# Side-chain changes in a minibinder against a DUF1476 protein

The target is a DUF1476 domain-containing protein from Microvirga. The site considered here spans two helical stretches and the loop residues beside them.

Target sequence: MTLFEDRERAFEQMFAHDEEARFRALARRNRLLGQWAATQLGLKGQKADDYVNEVGRSLVAQVVDAGLVEKLRVDFEAGGVNLSEEQIRQKMAELMAVAVTQVRSSTW

The starting binder, a helical miniprotein of 84 residues: SSEMERELREILESFLRFVLLKFRGEEPSEKFIEAFQKAVLPKETPEELVEILKEAMEEPAKEGDEEAKKILEKVKRFERKYLN

Predicted structure:
């Protein structure tokens, strides 16, 4: 077995492992995002909890961000929250970085 | 049941392949599919997954996407077979 083939296998294992961590990080990010969005919407108690769960259950959001951005944009518009799509995307990126750090810390 | 879980896994795989191909132009690996299924199945009941999947597939099916129509039909058949 060559050194090149050994490096290819290690690389493939790392990507497969990263994919599972990626889904865990996405789920964590979406929970954080739902909490942030509920705060922007002024939701409290059970209504905030229900909203967080709704955001966290999106299968499309786990693999494609565009659906979640649109949901938040519509919800914010309906709730009188003046945040642009760009601001929503920036918050999602910030919370993704937080989520990645949290997931990697918990697997250690 | 194990038959129900296996059929639900197959539906989730079809869904993931559809979403990644349509929105990212990518084909998922088998390990990626397994990771997705492992992330999703413990978090939702079959009833909740069916509702989420129907909601996700309705718009592309209405737009005429044949694969989306096939996935939606699988979800509805699963619902009739396993969920009352």
């Amino acid at each position: 077995m060559t050194l090149f083939e050994d490096r290819e296998r290690a690389f493939e294992q790392m990507f497969a492992h990263d994919e599972e961590a990626r889904f865990r990080a996405l789920a964590r990010r979406n929970r954080l995002l739902g909490q942030w969005a509920a705060t922007q919407l002024g939701l409290k108690g059970q209504k905030a909890d229900d909203y967080v769960n709704e955001v966290g259950r999106s299968l499309v959001a786990q693999v494609v961000d565009a659906g979640l951005v649109e949901k938040l944009r519509v919800d914010f518009e309906a709730g009188g929250v003046n945040l642009s799509e760009e601001q929503i995307r920036q918050k999602m990126a910030e919370l993704m970085a937080v989520a990645v750090t949290q997931v990697r810390s918990s697997t250690w | 049941s194990s038959e129900m879980e296996r059929e639900l896994r197959e539906i989730l795989e079809s869904f993931l392949r559809f979403v990644l191909l349509k929105f990212r132009g990518e084909e998922p690996s088998e390990k990626f599919i397994e990771a997705f299924q492992k992330a999703v199945l413990p978090k939702e009941t079959p009833e909740e997954l069916v509702e989420i999947l129907k909601e996700a597939m309705e718009e592309p099916a209405k737009e005429g996407d044949e694969e989306a129509k096939k996935i939606l039909e699988k979800v509805k058949r699963f619902e009739r077979k396993y969920l009352n």

One side of the site includes target Glu19, Glu20 and Phe23, and the other runs from target Arg57 to Ala66. All structures and outcomes here come from computational prediction and assessment of the interface, not from measurement.

Each design is made from the reference, the best binder so far, and compared with it. The starting binder is the first reference.

## 1. Position 52

What does glutamate in place of the binder's Ile52 do?

The modelled interface is essentially unchanged, and the reference stays. A hydrophobic side chain in helix 3 becomes charged, but neither binder is placed reliably on the target, so there are no contacts to compare.

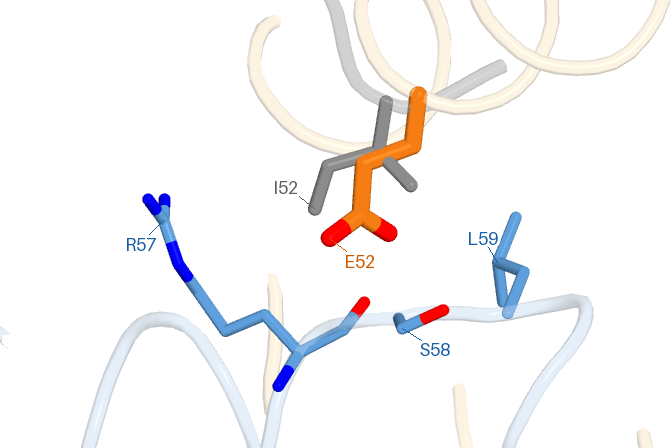
Glutamate in place of Ile52 near target Arg57, Ser58 and Leu59, with the old side chain gray, the new one orange and target residues blue. Throughout, dashed lines are the polar contacts of just the one model drawn; the discussion ignores those that don't recur across predictions.

## 2. Positions 36 and 40

How does the binder fare with tryptophan in place of Phe36 and asparagine in place of Val40?

The pair is expected to hurt and is dropped. Helix 2 gains a larger ring and trades a hydrophobic group for an amide. With the docking uncertain before and after, neither change can be singled out.

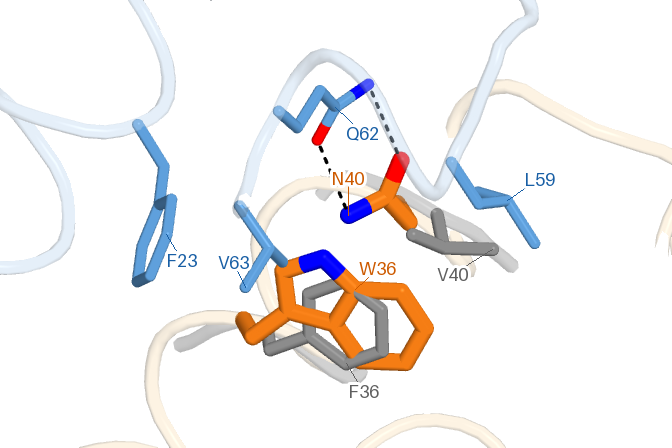
Tryptophan in place of Phe36 and asparagine in place of Val40, with target Phe23, Leu59, Gln62 and Val63.

## 3. Position 24

What follows from proline in place of the binder's Arg24?

The modelled interface deteriorates, so arginine stays. Neither structure offers dependable contacts. Proline lacks the backbone hydrogen that helices use for hydrogen bonding, so it may disturb helix 1.

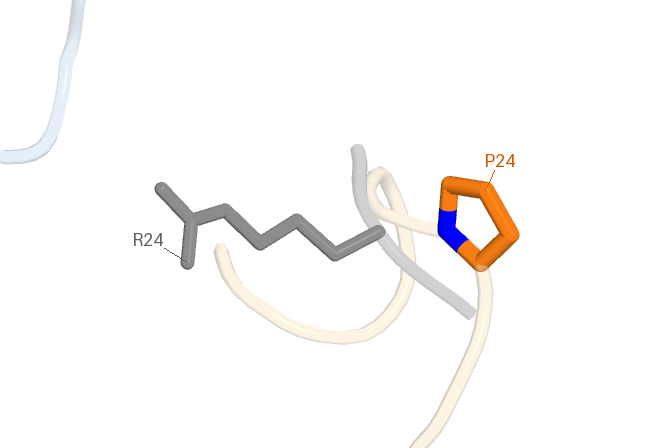
Proline in place of Arg24, with the old binder laid onto the new pose and no target residue near enough to draw.

## 4. Position 52

Does tryptophan in place of the binder's Ile52 make a difference?

It is expected to hurt, and isoleucine stays. Since glutamate made little difference here, the bulky ring is a likelier cause than the loss of isoleucine, although the poses are too uncertain to confirm this.

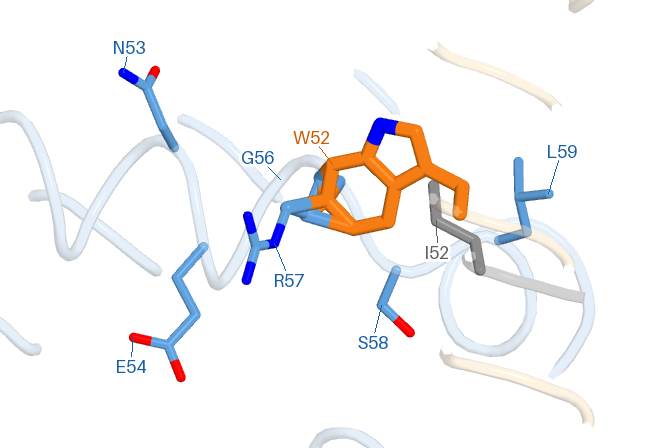
Tryptophan in place of Ile52, with target residues including Arg57, Ser58 and Leu59.

## 5. Position 36

What happens with threonine in place of the binder's Phe36?

The modelled interface deteriorates, and the change is discarded. Threonine offers less hydrophobic surface and suits helices less well. Either could matter, but there is no reliable pose to consult.

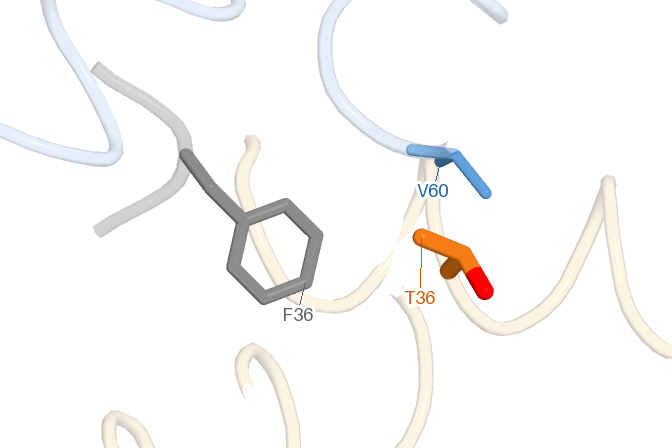
Threonine in place of Phe36 near target Val60, with the old binder laid onto the new pose.

## 6. Position 56

What is the effect of glutamate in place of the binder's Ala56?

The modelled interface improves greatly, and this design becomes the reference. The binder, previously of uncertain placement, now adopts a defined pose. From helix 3, Glu56 rests against target Ser58, Leu59 and Val60, hydrogen bonding to the serine and to the backbone of the other two.

A carboxylate can accept hydrogen bonds from hydroxyl and backbone NH groups, as alanine's methyl cannot. These directional bonds plausibly fix the binder's position.

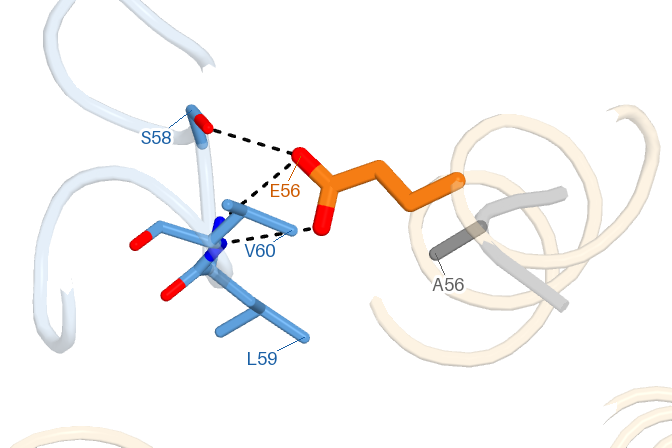
Glutamate in place of Ala56, with target Ser58, Leu59 and Val60.

## 7. Positions 17 and 32

How does the binder respond to lysine in place of Arg17 and tyrosine in place of Phe32?

Together they are expected to hurt, and neither is kept. Position 17 makes no lasting target contact with either side chain. In helix 2, Tyr32 keeps phenylalanine's contacts with target Glu19 and Phe23 but loses target Arg22, while the binder's own Phe23 loses target Ala66. The reduced packing may explain the result, though it cannot be assigned to one change.

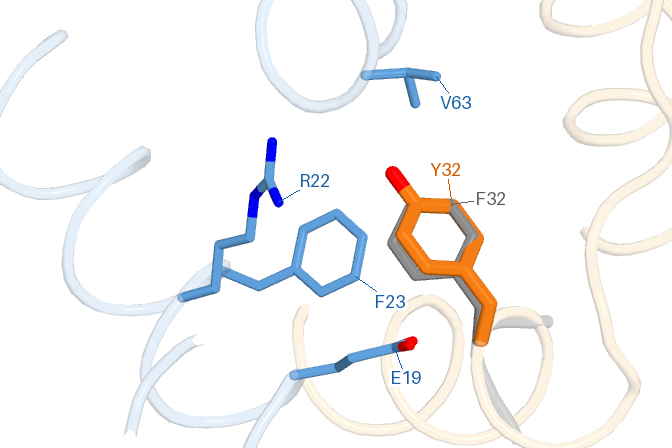
Tyrosine in place of Phe32, with target Glu19, Arg22, Phe23 and Val63.

## 8. Position 23

What comes of proline in place of the binder's Phe23?

The modelled interface deteriorates sharply, so phenylalanine stays. Its ring lies against target Val64 and Ala66, whereas the proline design has no dependable pose. Proline probably both removes hydrophobic cover and strains helix 1.

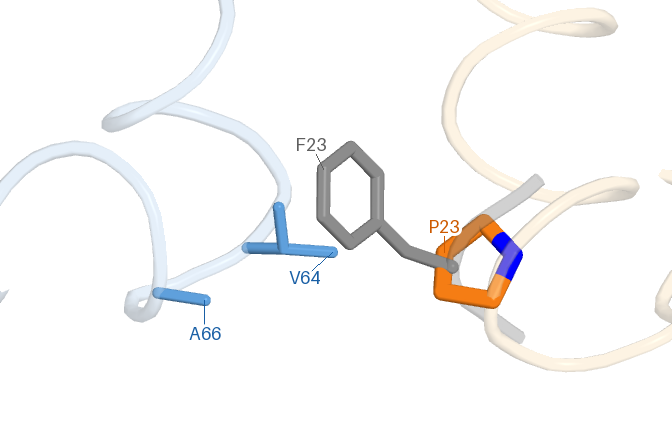
Proline in place of binder Phe23, with target Val64 and Ala66.

## 9. Positions 24 and 60

What if the binder has tryptophan in place of Arg24 and phenylalanine in place of Pro60?

The pair is expected to help, and both enter the reference. Trp24 keeps arginine's contact with target Val64, giving up salt bridges to target Glu8 and Glu12 but also removing a positive charge near target Arg9. In helix 3, Phe60 reaches target Val60, where proline had no steady partner.

Elsewhere, binder Ala35 gains contact with target Glu20 as binder Lys38 loses its salt bridge to that residue. Binder Phe32 and Glu56 lose packing against target Arg22 and Leu59, respectively. New hydrophobic contact and the removal of a helical proline may outweigh these losses, but neither change is tested alone.

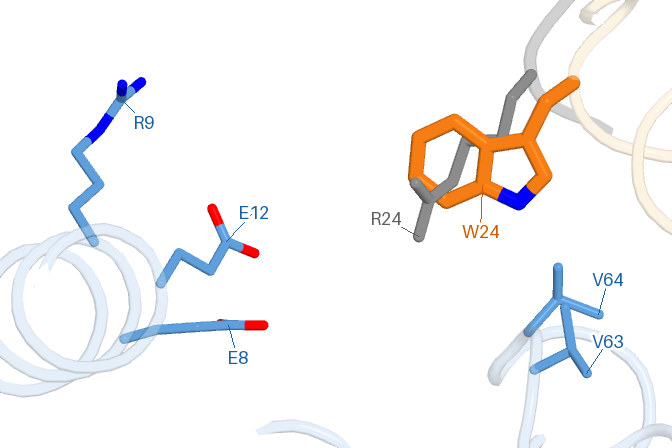
Tryptophan in place of Arg24, with target Glu8, Arg9, Glu12, Val63 and Val64.

## 10. Position 43

How does glutamate in place of the binder's Lys43 compare?

The modelled interface improves, and Glu43 is carried forward. Lysine, in helix 2, only grazes target Ala27 and Gly56, and glutamate has no persistent partner, so the contacts do not explain the gain. Reversing the charge might act at longer range or within the binder.

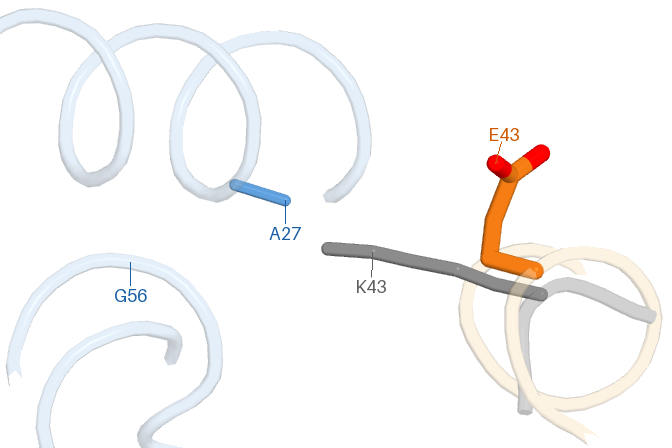
Glutamate in place of Lys43, with target Ala27 and Gly56.

## 11. Positions 12 and 32

What do tyrosine in place of Leu12 and valine in place of Phe32 do to the binder?

They are expected to hurt badly and are dropped. In the reference, Leu12 brushes target Leu59 and Phe32 sits against target Glu19 and Phe23. Afterwards the binder has no reliable placement. Valine may be too short to replace the ring, or tyrosine may crowd helix 1.

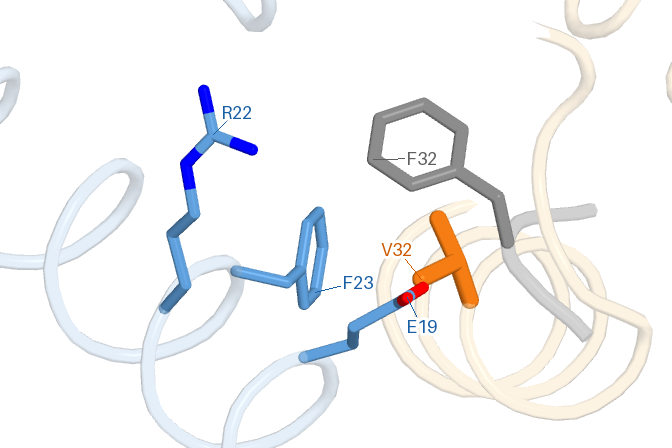
Valine in place of Phe32, with target Glu19, Arg22 and Phe23.

## 12. Position 36

Does tyrosine in place of the binder's Phe36 make a difference?

The modelled interface deteriorates, and phenylalanine stays. Both rings meet target Phe23 and Val63. Binder Leu20 and Leu49 even gain packing against target Val63 and Leu59, respectively, and binder Glu48 forms a salt bridge with target Arg57. These contacts do not account for the decline, but placing a hydroxyl among hydrophobic groups may carry a cost.

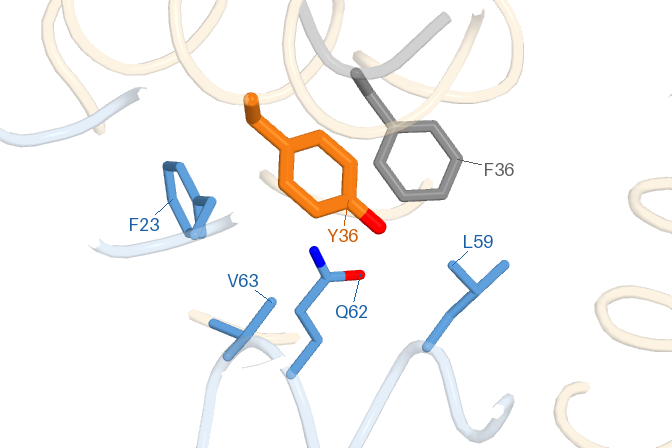
Tyrosine in place of Phe36, with target Phe23, Leu59, Gln62 and Val63.

## 13. Position 44

What happens with tyrosine in place of the binder's Glu44?

The change is expected to be about neutral and is not kept. From this loop position, glutamate skims target Arg57, and tyrosine also skims target Gly56 and Leu59. Binder Leu20 settles against target Val63 as well. The ring's glancing contacts probably bury too little surface to matter.

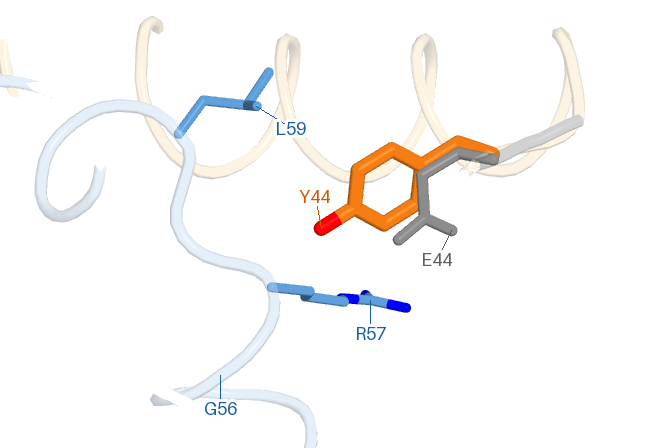
Tyrosine in place of Glu44, with target Gly56, Arg57 and Leu59.

## 14. Positions 20 and 39

How does the binder fare with phenylalanine in place of Leu20 and leucine in place of Ala39?

The modelled interface deteriorates greatly, and the reference stands. Phe20 turns a light touch on target Val63 into full contact, and Leu39 adds target Arg24 to alanine's contact with target Phe23. Binder Trp24, Phe32 and Phe36 gain target Val63, Arg22 and Leu59, respectively, while binder Val19 loses target Val64.

The contacts alone would suggest a gain. One or both larger side chains may instead distort an already close fit.

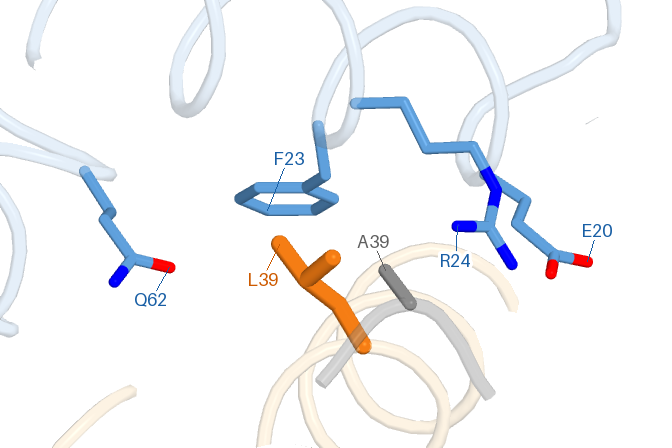
Leucine in place of Ala39, with target Glu20, Phe23, Arg24 and Gln62.

## 15. Positions 24 and 32

What if the binder has arginine in place of Trp24 and tyrosine in place of Phe32?

This pair is expected to help and gives the new reference. Position 24 still meets target Val64, position 32 still meets target Glu19 and Phe23, and binder Leu20 now rests against target Val63. Arginine's earlier salt bridges do not reappear.

The nearly unchanged contacts explain little, though more polar side chains may suit partly exposed positions. Tyr32 also features in the poorer design 7, so its own contribution remains unresolved.

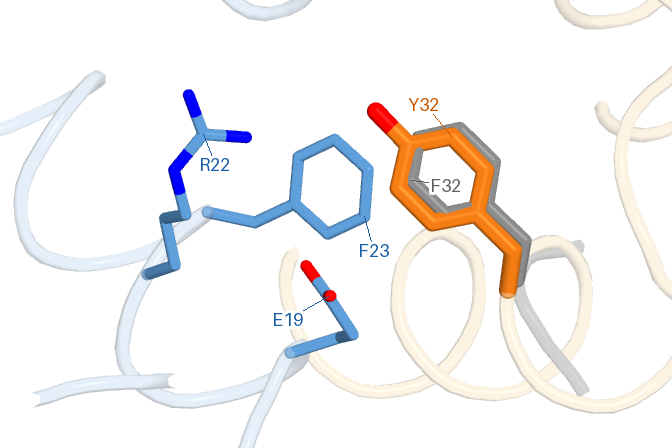
Tyrosine in place of Phe32, with target Glu19, Arg22 and Phe23.

## 16. Positions 36 and 53

How does the binder respond to leucine in place of Phe36 and histidine in place of Leu53?

The modelled interface deteriorates severely, and both are discarded. In the reference, Phe36 bridges target Phe23 and Val63, and Leu53 in helix 3 covers target Leu59. The new design cannot be placed with confidence. Losing the ring, adding polarity, or both may undermine the hydrophobic centre.

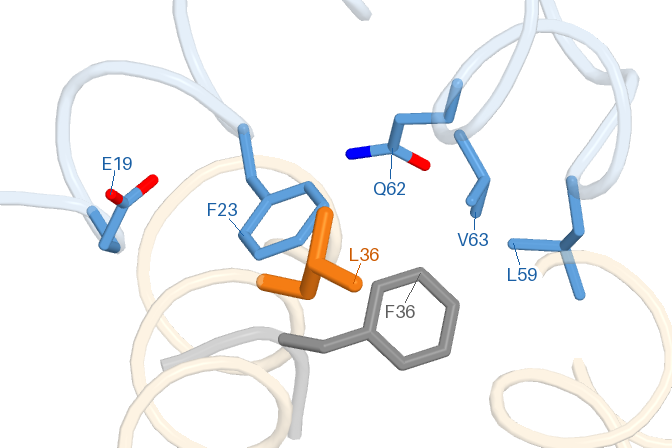
Leucine in place of Phe36, with the variant laid onto the earlier pose and target residues including Phe23, Leu59 and Val63.

## 17. Positions 15 and 56

What do methionine in place of Phe15 and tryptophan in place of Glu56 do to the binder?

They are expected to hurt greatly and are not kept. In helix 1, Met15 retains target Leu59 but loses target Val60. Trp56 still lies against target Ser58 and Val60, but makes none of glutamate's hydrogen bonds. Target Val60 also loses binder Phe60 and gains binder Val19. Design 6 suggests that the missing hydrogen bonds matter, although Met15 may share responsibility.

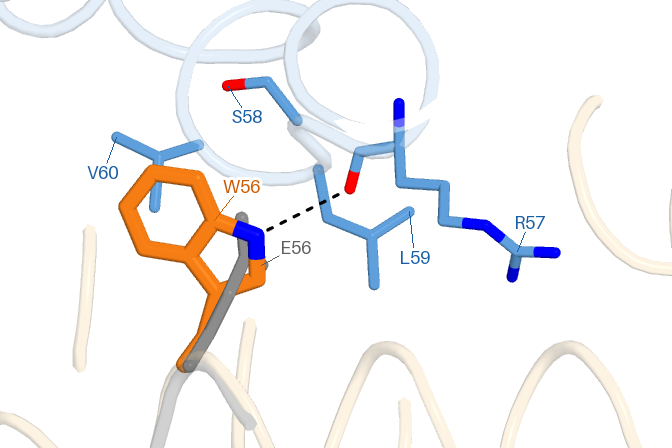
Tryptophan in place of Glu56 near target Arg57, Ser58, Leu59 and Val60, with the old binder laid onto the new pose.

## The resulting binder

Design 15 is the best overall, with a confidently predicted interface that is far better than the starting one. It differs from the start by Tyr32, Glu43, Glu56 and Phe60.

Its sequence: SSEMERELREILESFLRFVLLKFRGEEPSEKYIEAFQKAVLPEETPEELVEILKEEMEEFAKEGDEEAKKILEKVKRFERKYLN

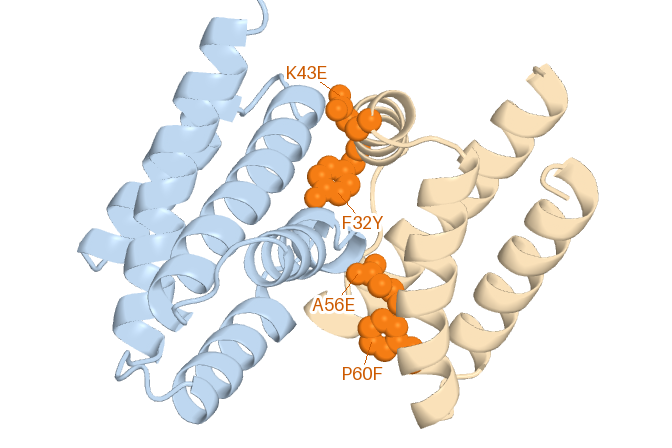
The whole final complex, with the target pale blue, the binder pale orange and side chains that differ from the start as orange spheres.

## What this target wants

The predictions most clearly favor glutamate at binder position 56, hydrogen bonded to target Ser58 and the backbone of target Leu59 and Val60. Around it they favor hydrophobic side chains: binder Phe15, Val40, Ile52 and Leu53 cover target Leu59, while binder Phe15 and Phe60 meet target Val60. Binder Leu16, Val19, Leu20 and Phe23, with Arg24 alongside, cover the patch formed by target Val63, Val64 and Ala66.

Against target Phe23, the favored arrangement is phenylalanine at binder position 36, an aromatic ring at 32 and small alanines at 35 and 39. Glutamate is preferred to lysine at binder position 43, despite having no steady target contact.

The predictions disfavor proline at binder positions 23 and 24, and tyrosine or threonine at 36. On the less direct evidence of paired changes, they also argue against shrinking residue 32, making 53 polar, enlarging 20 and 39 together, or trading the hydrogen bonds of Glu56 for bulk.